# Redesigning a minibinder against FliJ

The starting design is a helical minibinder of 77 residues, modelled against the flagellar protein FliJ from Gemmatimonas.

Target sequence: MFRFRLQRILELREQHEQAKARELASARDAADRAAEARLSLQTLRSDSEAQLHAARGNGPRIGHLTQLGTVLTALDERLVVAGDAVKEADAEVRQAQELLEEAARDRRVLDRLKSRHADAWRSDEAQRDRTLMDEVALMQFARKQDQSAPRSADSTENVPPRDGSTR

Starting design: SKEQEKQEAAFAAAIAELEEKAKDNEEFRKYVQRLKRLLKFVIMERGNEYVYSALSQLLTSSIEWLKEKIKEAEAAA

Predicted structure:
């Protein structure tokens, strides 16, 4: 049965990677909220600008041109702030992406090592099986010949070969 | 302030009532969403008396306009 000596460390790196993935998801949710807030202000600005144009032509309440102008100025100021908030949230997403990528690379180092050791173990197991099949065939051949020879120099005890197989 | 909170609650109640009346009319639903955005902006500008007053006046007139349009649509039906 294959056992990886660094399995506990691999599990810790997997847990670390999962934590970074959750942080990325949280950062993306925050960026989505910032983008939605900015879009809401943009939509309100477009609505207010359309109302200003309609008020000049025959809007719902002609006496509100000063209020609409004040509102449009305040929206422009708030849109600058909202734009900065989107930029900050997007930067946090990029930072979280980099941290996740770093954690993924650290985990992959151990995954590749585990795969190489597992492949080496399977290769040793396959070689052991071939050696056993050769030994069985040799024993069956010696039994059928009735001309028993001194025991062959070929040993039935084999050391598993070193195998350099990689992923 | 308490006066601002009372006014904002009144706006929220009026908009909720209009939302129910507007649910079967796409143009009225769009306008209700605009009223909700205006109220959020009113709340955002609590610390700026000049802008808050302008927004509150605009929201008041926009609510009354929608009430009139819904009444006109109900009378025509």
């Amino acid at each position: 049965m294959f056992r990886f000596r660094l399995q506990r460390i691999l599990e810790l790196r997997e847990q670390h990677e999962q934590a970074k993935a959750r942080e990325l998801a949280s950062a993306r949710d925050a960026a989505d909220r910032a983008a939605e807030a900015r879009l809401s202000l943009q939509t309100l600005r477009s609505d207010s600008e359309a109302q200003l144009h309609a008020a000049r032509g025959n809007g719902p309440r002609i006496g509100h041109l000063t209020q609409l102008g004040t509102v449009l100025t305040a929206l422009d100021e708030r849109l600058v702030v909202a734009g900065d908030a989107v930029k900050e949230a997007d930067a946090e997403v990029r930072q979280a992406q980099e941290l996740l990528e770093e954690a993924a690379r650290d985990r992959r180092v151990l995954d590749r090592l585990k795969s190489r050791h597992a492949d080496a173990w399977r290769s040793d197991e396959a070689q052991r099986d071939r050696t056993l099949m050769d030994e069985v065939a040799l024993m069956q051949f010696a039994r059928k010949q009735d001309q028993s020879a001194p025991r062959s120099a070929d040993s039935t005890e084999n050391v598993p070969p070193r195998d350099g197989s990689t992923r | 302030s308490k006066e601002q909170e009372k006014q904002e609650a009144a706006f929220a109640a009026a908009i909720a009532e209009l939302e129910e009346k507007a649910k079967d009319n796409e143009e009225f639903r769009k306008y209700v969403q605009r009223l909700k955005r205006l109220l959020k902006f009113v709340i955002m500008e609590r610390g700026n008396e000049y802008v808050y007053s302008a927004l509150s006046q605009l929201l008041t007139s926009s609510i009354e306009w929608l009430k009139e349009k819904i009444k006109e649509a109900e009378a025509a039906a």

The binder lays its second and third helices against a helical stretch of FliJ. From helix 2, Phe41 sits among the target's Leu41, Leu44, Ala74 and Leu75, while Arg37 and Glu45 form salt bridges with target Asp47 and Arg78. Helix 3 follows the target from Gln67 to Ala74.

All structures and binding effects here come from computer modelling, not from experiments. Each variant is compared with the template, the best design up to that point.

## Tyr31 to Trp, Gln57 to Ala

Problem: Binder Tyr31 has no steady target contact, while Gln57 hydrogen-bonds to the target's Gln67. What happens when they become Trp and Ala?

Solution: The variant ranks worse, and the template stays. No reliable pose emerges. Alanine gives up most of the reach toward target Gln67, but either change could be responsible.

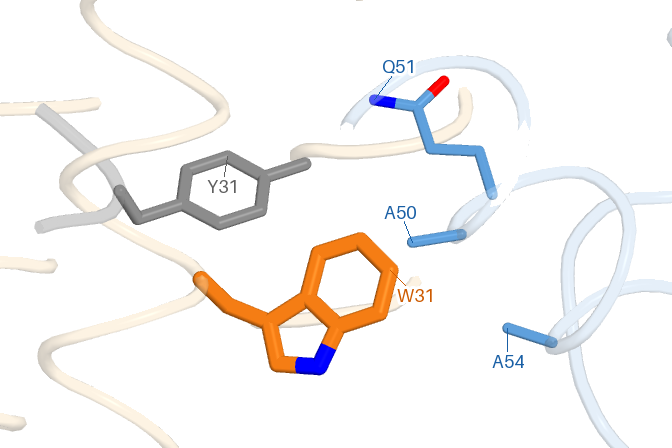
Tyr31 to Trp near target Ala50, Gln51 and Ala54, with the old side chain gray, the new one orange and target residues blue. Here and below, any dashes link polar atoms that lie close in one sampled model; a bond that most other predictions lack is treated as absent in the text.

## Leu38 to Phe, Glu64 to Leu

Problem: Binder Leu38 rests against target Leu44, and Glu64 makes no regular contact. How do Phe and Leu fare in their places?

Solution: Predicted binding is reduced, so neither is kept. The binder's placement becomes uncertain. The ring may fit poorly where leucine sat, though its effect cannot be separated from the other change.

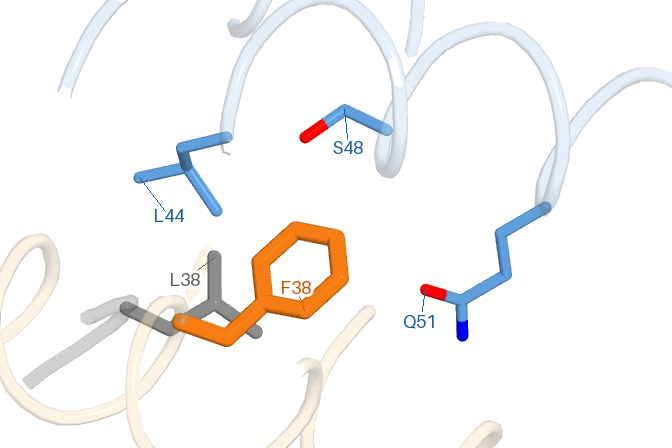
Leu38 to Phe, with target Leu44, Ser48 and Gln51.

## Tyr50 to Lys, Gln57 to Tyr

Problem: On binder helix 3, Tyr50 touches target Thr70 and Gln57 hydrogen-bonds to target Gln67. What comes of Lys at 50 and Tyr at 57?

Solution: This variant is predicted to bind better and becomes the template. Lys50 still meets target Thr70, and Tyr57 lies against target Gln67 without the hydrogen bond. Binder Leu58 gains target His64 and Gln67, and binder Met44 gains target Leu41, while Arg37 loses target Ser40. Broader packing may outweigh the lost bond, but neither change can be credited alone.

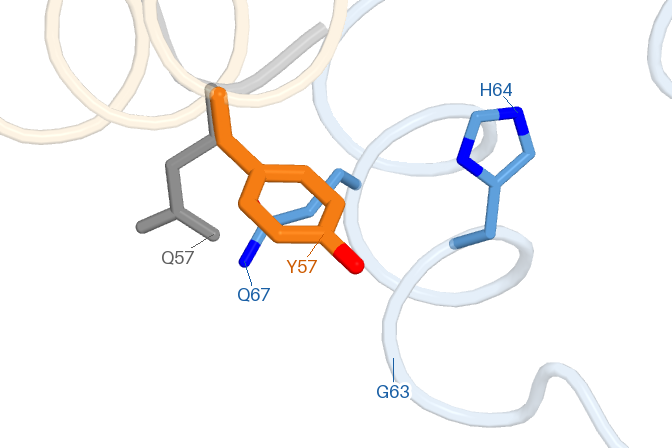
Gln57 to Tyr, with target Gly63, His64 and Gln67.

## Arg34 to Tyr

Problem: In this template, Arg34 on binder helix 2 touches target Asp47. How does a neutral tyrosine compare beside that acid?

Solution: Predicted binding is greatly improved, and Tyr34 joins the template. It contacts the target's Leu44, Asp47 and Gln51. The broad ring probably covers this mixed greasy and polar patch better than a flexible arginine does.

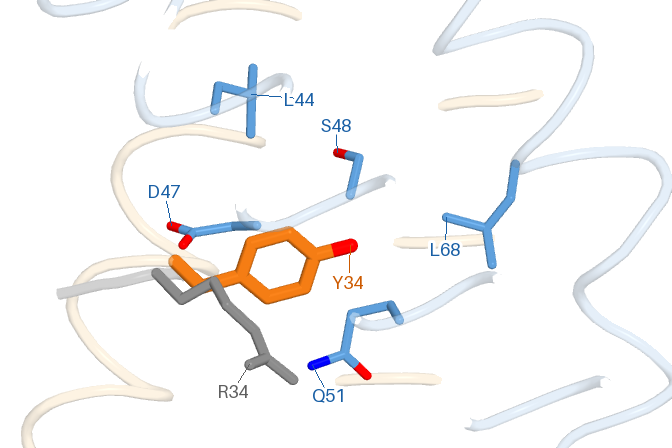
Arg34 to Tyr, with target Leu44, Asp47, Ser48, Gln51 and Leu68.

## Tyr34 to Gly, Glu45 to Ser

Problem: Binder Tyr34 spans target Leu44, Asp47 and Gln51, and Glu45 pairs with target Arg78. What follows from changing them to Gly and Ser?

Solution: The variant scores far below the template and is dropped. The model cannot place it with confidence. Losing both the ring and the charge likely loosens both ends of helix 2's contact surface.

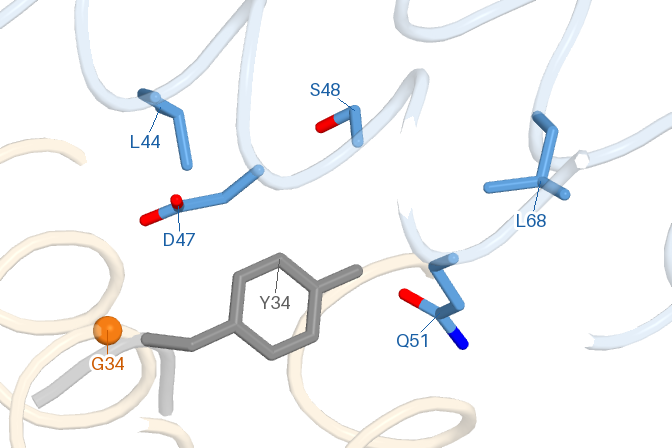
Tyr34 to Gly, with target Leu44, Asp47, Ser48, Gln51 and Leu68.

## Leu38 to Val, Ala54 to Val

Problem: Binder Leu38 meets target Leu44, and Ala54 faces target Gln67 and Thr70. What does valine do at both positions?

Solution: It makes a much poorer predicted binder, and the template stands. Val38 only grazes target Leu44, while Val54 keeps alanine's partners. Shorter reach at 38, crowding at 54 or valine's weak preference for helices could each contribute.

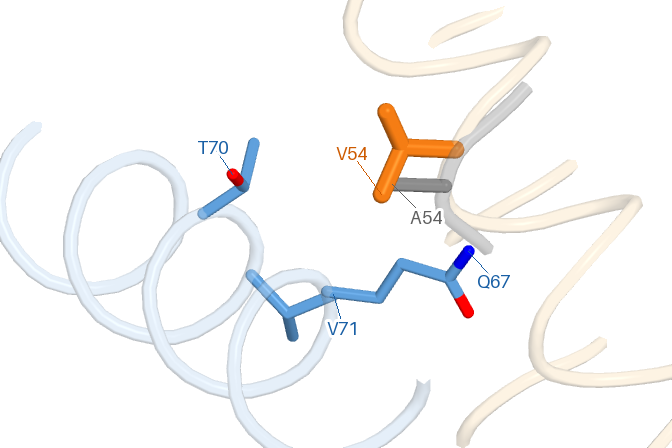
Ala54 to Val, with target Gln67, Thr70 and Val71.

## Phe41 to Leu, Leu55 to Asp

Problem: Binder Phe41 nestles among target Leu41, Leu44, Val71, Ala74, Leu75 and Arg78, and binder Leu55 touches target Val71. How does the design respond to Leu at 41 and Asp at 55?

Solution: It ranks far worse, with no dependable pose, and both changes are discarded. A smaller side chain may underfill this hydrophobic patch, and burying a charge beside it is probably costly.

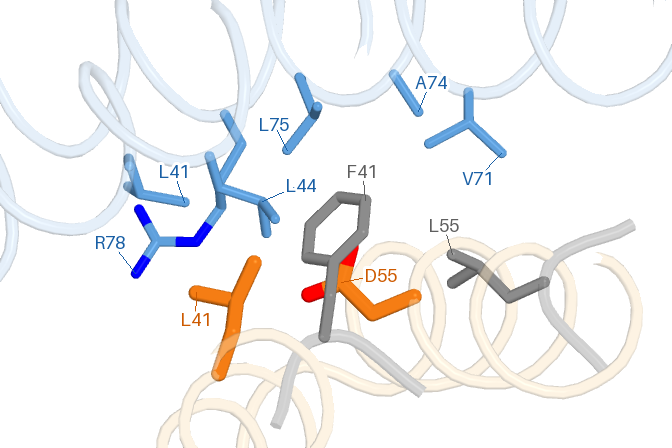
Phe41 to Leu and Leu55 to Asp, with target Leu41, Leu44, Val71, Ala74, Leu75 and Arg78.

## Glu49 to Pro

Problem: Glu49, early in binder helix 3, has no lasting target contact. What is the effect of proline here?

Solution: Predicted binding is essentially unchanged, and the template keeps Glu49. Proline makes no steady contact either. Helices often accept it in their first turn, which may explain the tolerance.

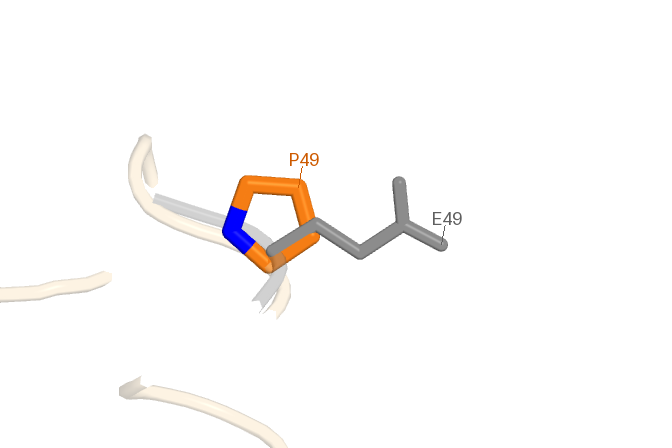
Glu49 to Pro, with no target residue close enough to draw.

## Arg37 to Gly, Val42 to Gln, Ser62 to Asn

Problem: Binder Arg37 touches target Thr43 and Leu44 and forms a salt bridge with target Asp47. Val42 has no steady contact, and Ser62 just brushes target His64. What if they become Gly, Gln and Asn, respectively?

Solution: The variant scores above the template and replaces it. The salt bridge is gone, and the new residues make little or no contact. However, binder Tyr34 gains a hydrogen bond to target Ser48, and Tyr57 reaches target Gly63. Removing arginine may let the helices settle differently, though no single change is isolated.

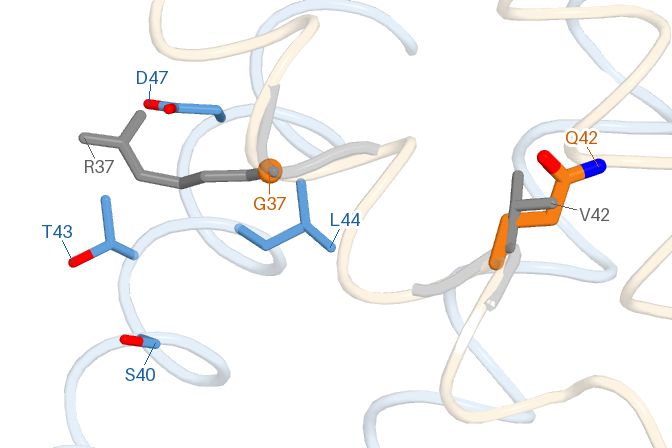
Arg37 to Gly and Val42 to Gln, with target Ser40, Thr43, Leu44 and Asp47.

## Glu45 to Asp

Problem: Binder Glu45 forms a salt bridge with target Arg78. Does the length of the acid matter?

Solution: The variant ranks about the same, so Glu45 stays. Aspartate preserves the bridge, perhaps because the target's long arginine can adjust.

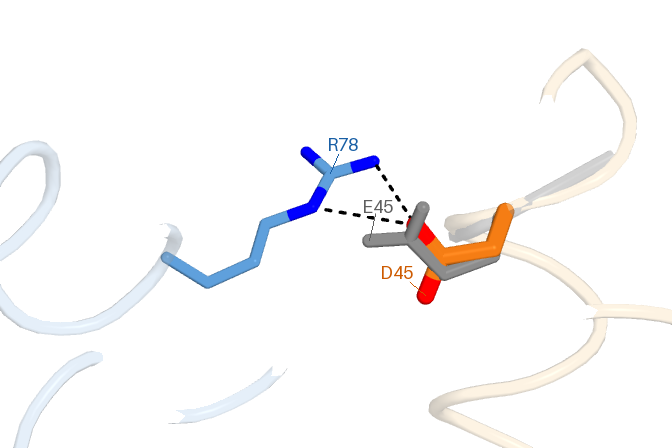
Glu45 to Asp, with target Arg78.

## Tyr34 to Glu

Problem: Binder Tyr34 now lies across target Leu44, Asp47, Ser48 and Gln51, hydrogen-bonding to the serine. How does glutamate compare?

Solution: It is predicted to bind worse and is not kept. Of those partners, Glu34 retains only Asp47, a like charge. Lost coverage and repulsion probably outweigh a new hydrogen bond from binder Asn62 to target Gln51.

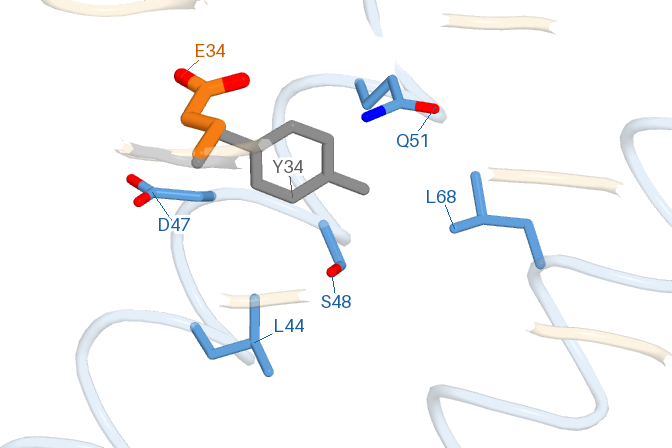
Tyr34 to Glu, with target Leu44, Asp47, Ser48, Gln51 and Leu68.

## Glu45 to Trp, Val51 to Leu, Tyr57 to Thr

Problem: Binder Glu45 pairs with target Arg78, Val51 touches target Ala74, and Tyr57 covers target Gly63, His64 and Gln67. What do Trp, Leu and Thr bring?

Solution: Predicted binding is reduced, leaving the template in place. Trp45 leans on target Ala74 and Arg78, and Leu51 adds target Thr70 and Val71. But the salt bridge disappears, Thr57 misses target Gly63, and binder Tyr34 loses its hydrogen bond. The added bulk apparently does not repay these losses.

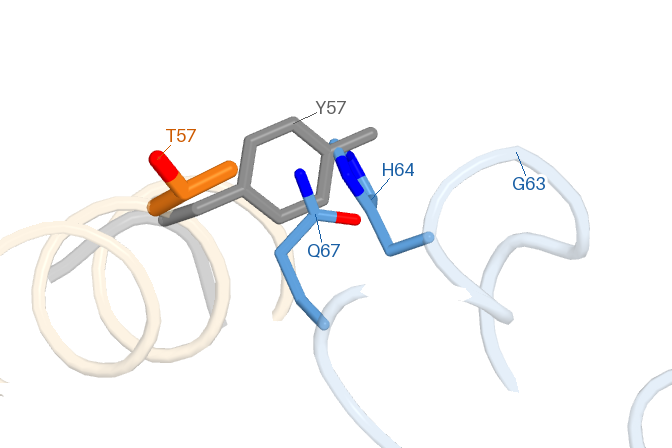
Tyr57 to Thr, with target Gly63, His64 and Gln67.

## Tyr31 to Gln, Trp65 to Tyr

Problem: Binder Tyr31 and Trp65 lightly touch target Gln51 and Arg61, respectively. What happens with Gln and Tyr instead?

Solution: The variant scores level with the template, which is retained. Neither new residue holds a steady contact, suggesting that those glancing touches contribute little.

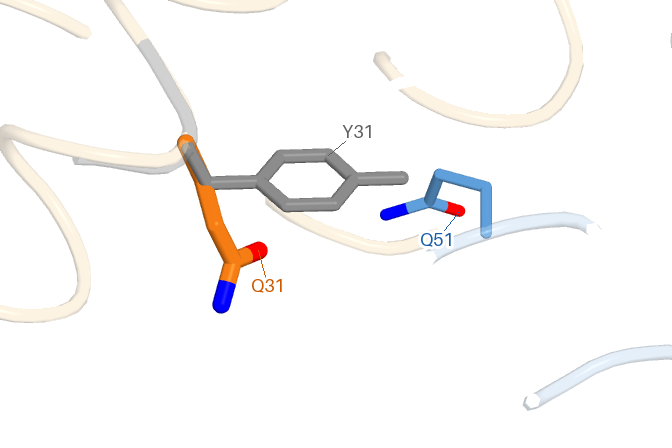
Tyr31 to Gln, with target Gln51.

## Tyr31 to Leu, Tyr34 to His, Ala54 to Phe

Problem: Binder Tyr31 skims target Gln51, Tyr34 spans target Leu44 to Gln51, and Ala54 sits against target Gln67 and Thr70. How do Leu, His and Phe perform?

Solution: The result is a far poorer predicted binder and is set aside. Leu31 remains marginal. His34 keeps the hydrogen bond to target Ser48 but loses target Leu44. Phe54 touches only target Thr70, and binder Lys50, Tyr57 and Leu58 all shed contacts. Bulk at 54 may push helix 3 away, while histidine covers less of the target.

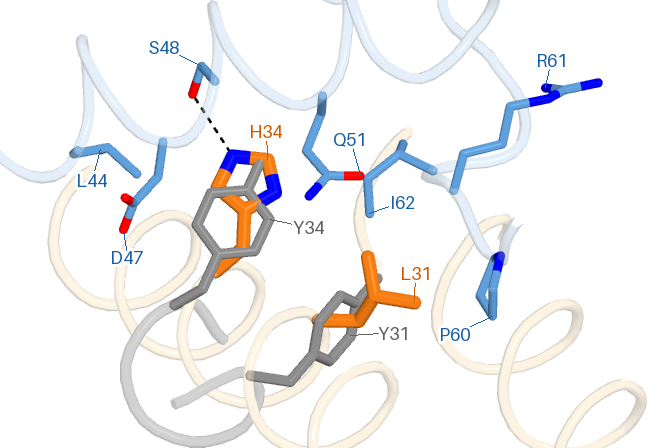
Tyr34 to His and Tyr31 to Leu, with target Leu44, Asp47, Ser48, Gln51, Pro60, Arg61 and Ile62.

## Phe41 to Trp, Leu58 to Phe

Problem: Binder Phe41 occupies the patch around target Leu44 and Leu75, and Leu58 contacts target His64, Gln67 and Leu68. What do the larger Trp and Phe do?

Solution: Predicted binding falls sharply, and the template is kept. Trp41 loses the target's Leu41 and Arg78, as does binder Met44, including its backbone hydrogen bond. Phe58 trades target Gln67 for Val71, and binder Tyr31 gains a hydrogen bond to target Gln51. The larger rings may shift the binder out of a close fit.

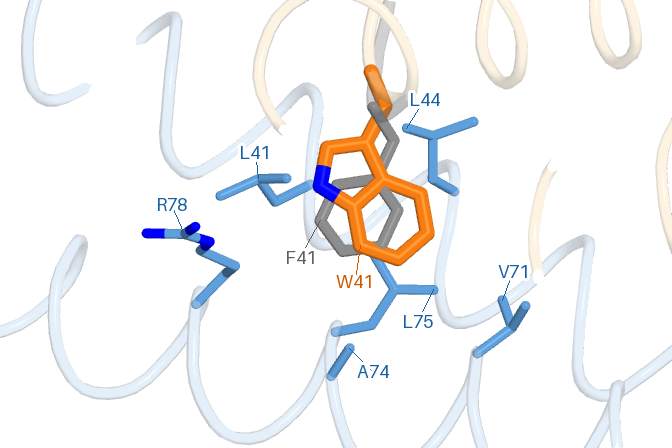
Phe41 to Trp, with target Leu41, Leu44, Val71, Ala74, Leu75 and Arg78.

## Gly37 to Phe, Val51 to Asp

Problem: Binder Gly37 is in faint contact with target Leu44, and Val51 rests on target Ala74. How do Phe and Asp compare?

Solution: The variant ranks worse and is not adopted. Phe37 reaches target Thr43 and Leu44, and Asp51 still meets target Ala74. The contacts alone do not explain the drop, though a charge against that nonpolar residue is a plausible cost.

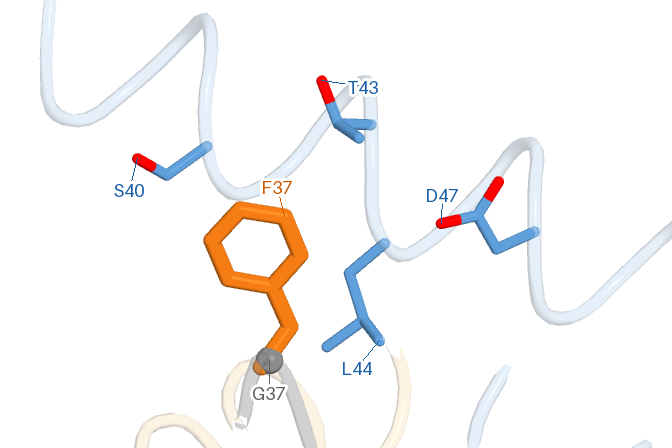
Gly37 to Phe, with target Ser40, Thr43, Leu44 and Asp47.

## The final design

The best design carries Arg34 to Tyr, Arg37 to Gly, Val42 to Gln, Tyr50 to Lys, Gln57 to Tyr and Ser62 to Asn. It is predicted to bind far better than the start, with a confidently modelled interface.

Final sequence: SKEQEKQEAAFAAAIAELEEKAKDNEEFRKYVQYLKGLLKFQIMERGNEKVYSALSYLLTSNIEWLKEKIKEAEAAA

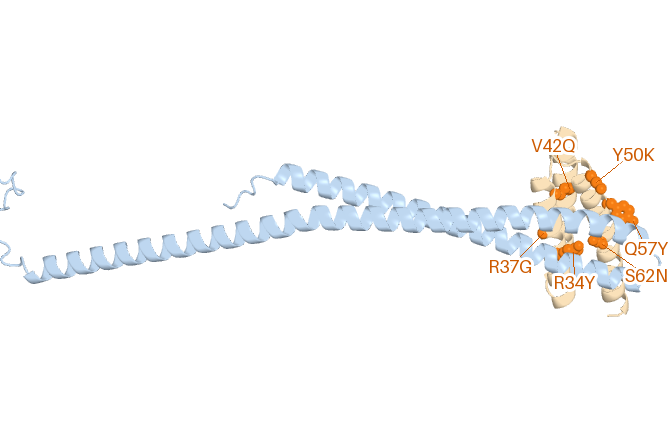
The final complex, with the target pale blue, the binder pale orange and side chains that differ from the start shown as orange spheres.

## What FliJ wants from a binder

On binder helix 2, the predictions most clearly favor tyrosine at 34, covering target Leu44, Asp47 and Gln51 and hydrogen-bonding to target Ser48. They also favor Leu38 and Phe41 against the hydrophobic patch. Met44 and an acid at 45, either Glu or Asp, engage target Arg78. The salt bridge from binder position 37 appears dispensable.

On binder helix 3, the favored pattern is a small Ala54 among nonpolar Val51, Leu55 and Leu58, facing the target from His64 to Ala74. Tyr57 lies over target Gly63, His64 and Gln67, while Lys50 meets target Thr70 and Ser61 hydrogen-bonds to target His64.

The predictions argue against an acid at binder position 34, beside target Asp47. More tentatively, since these changes came with others, they disfavor acids at 51 or 55, resizing 38 or 41, and adding bulk at 54 or 58.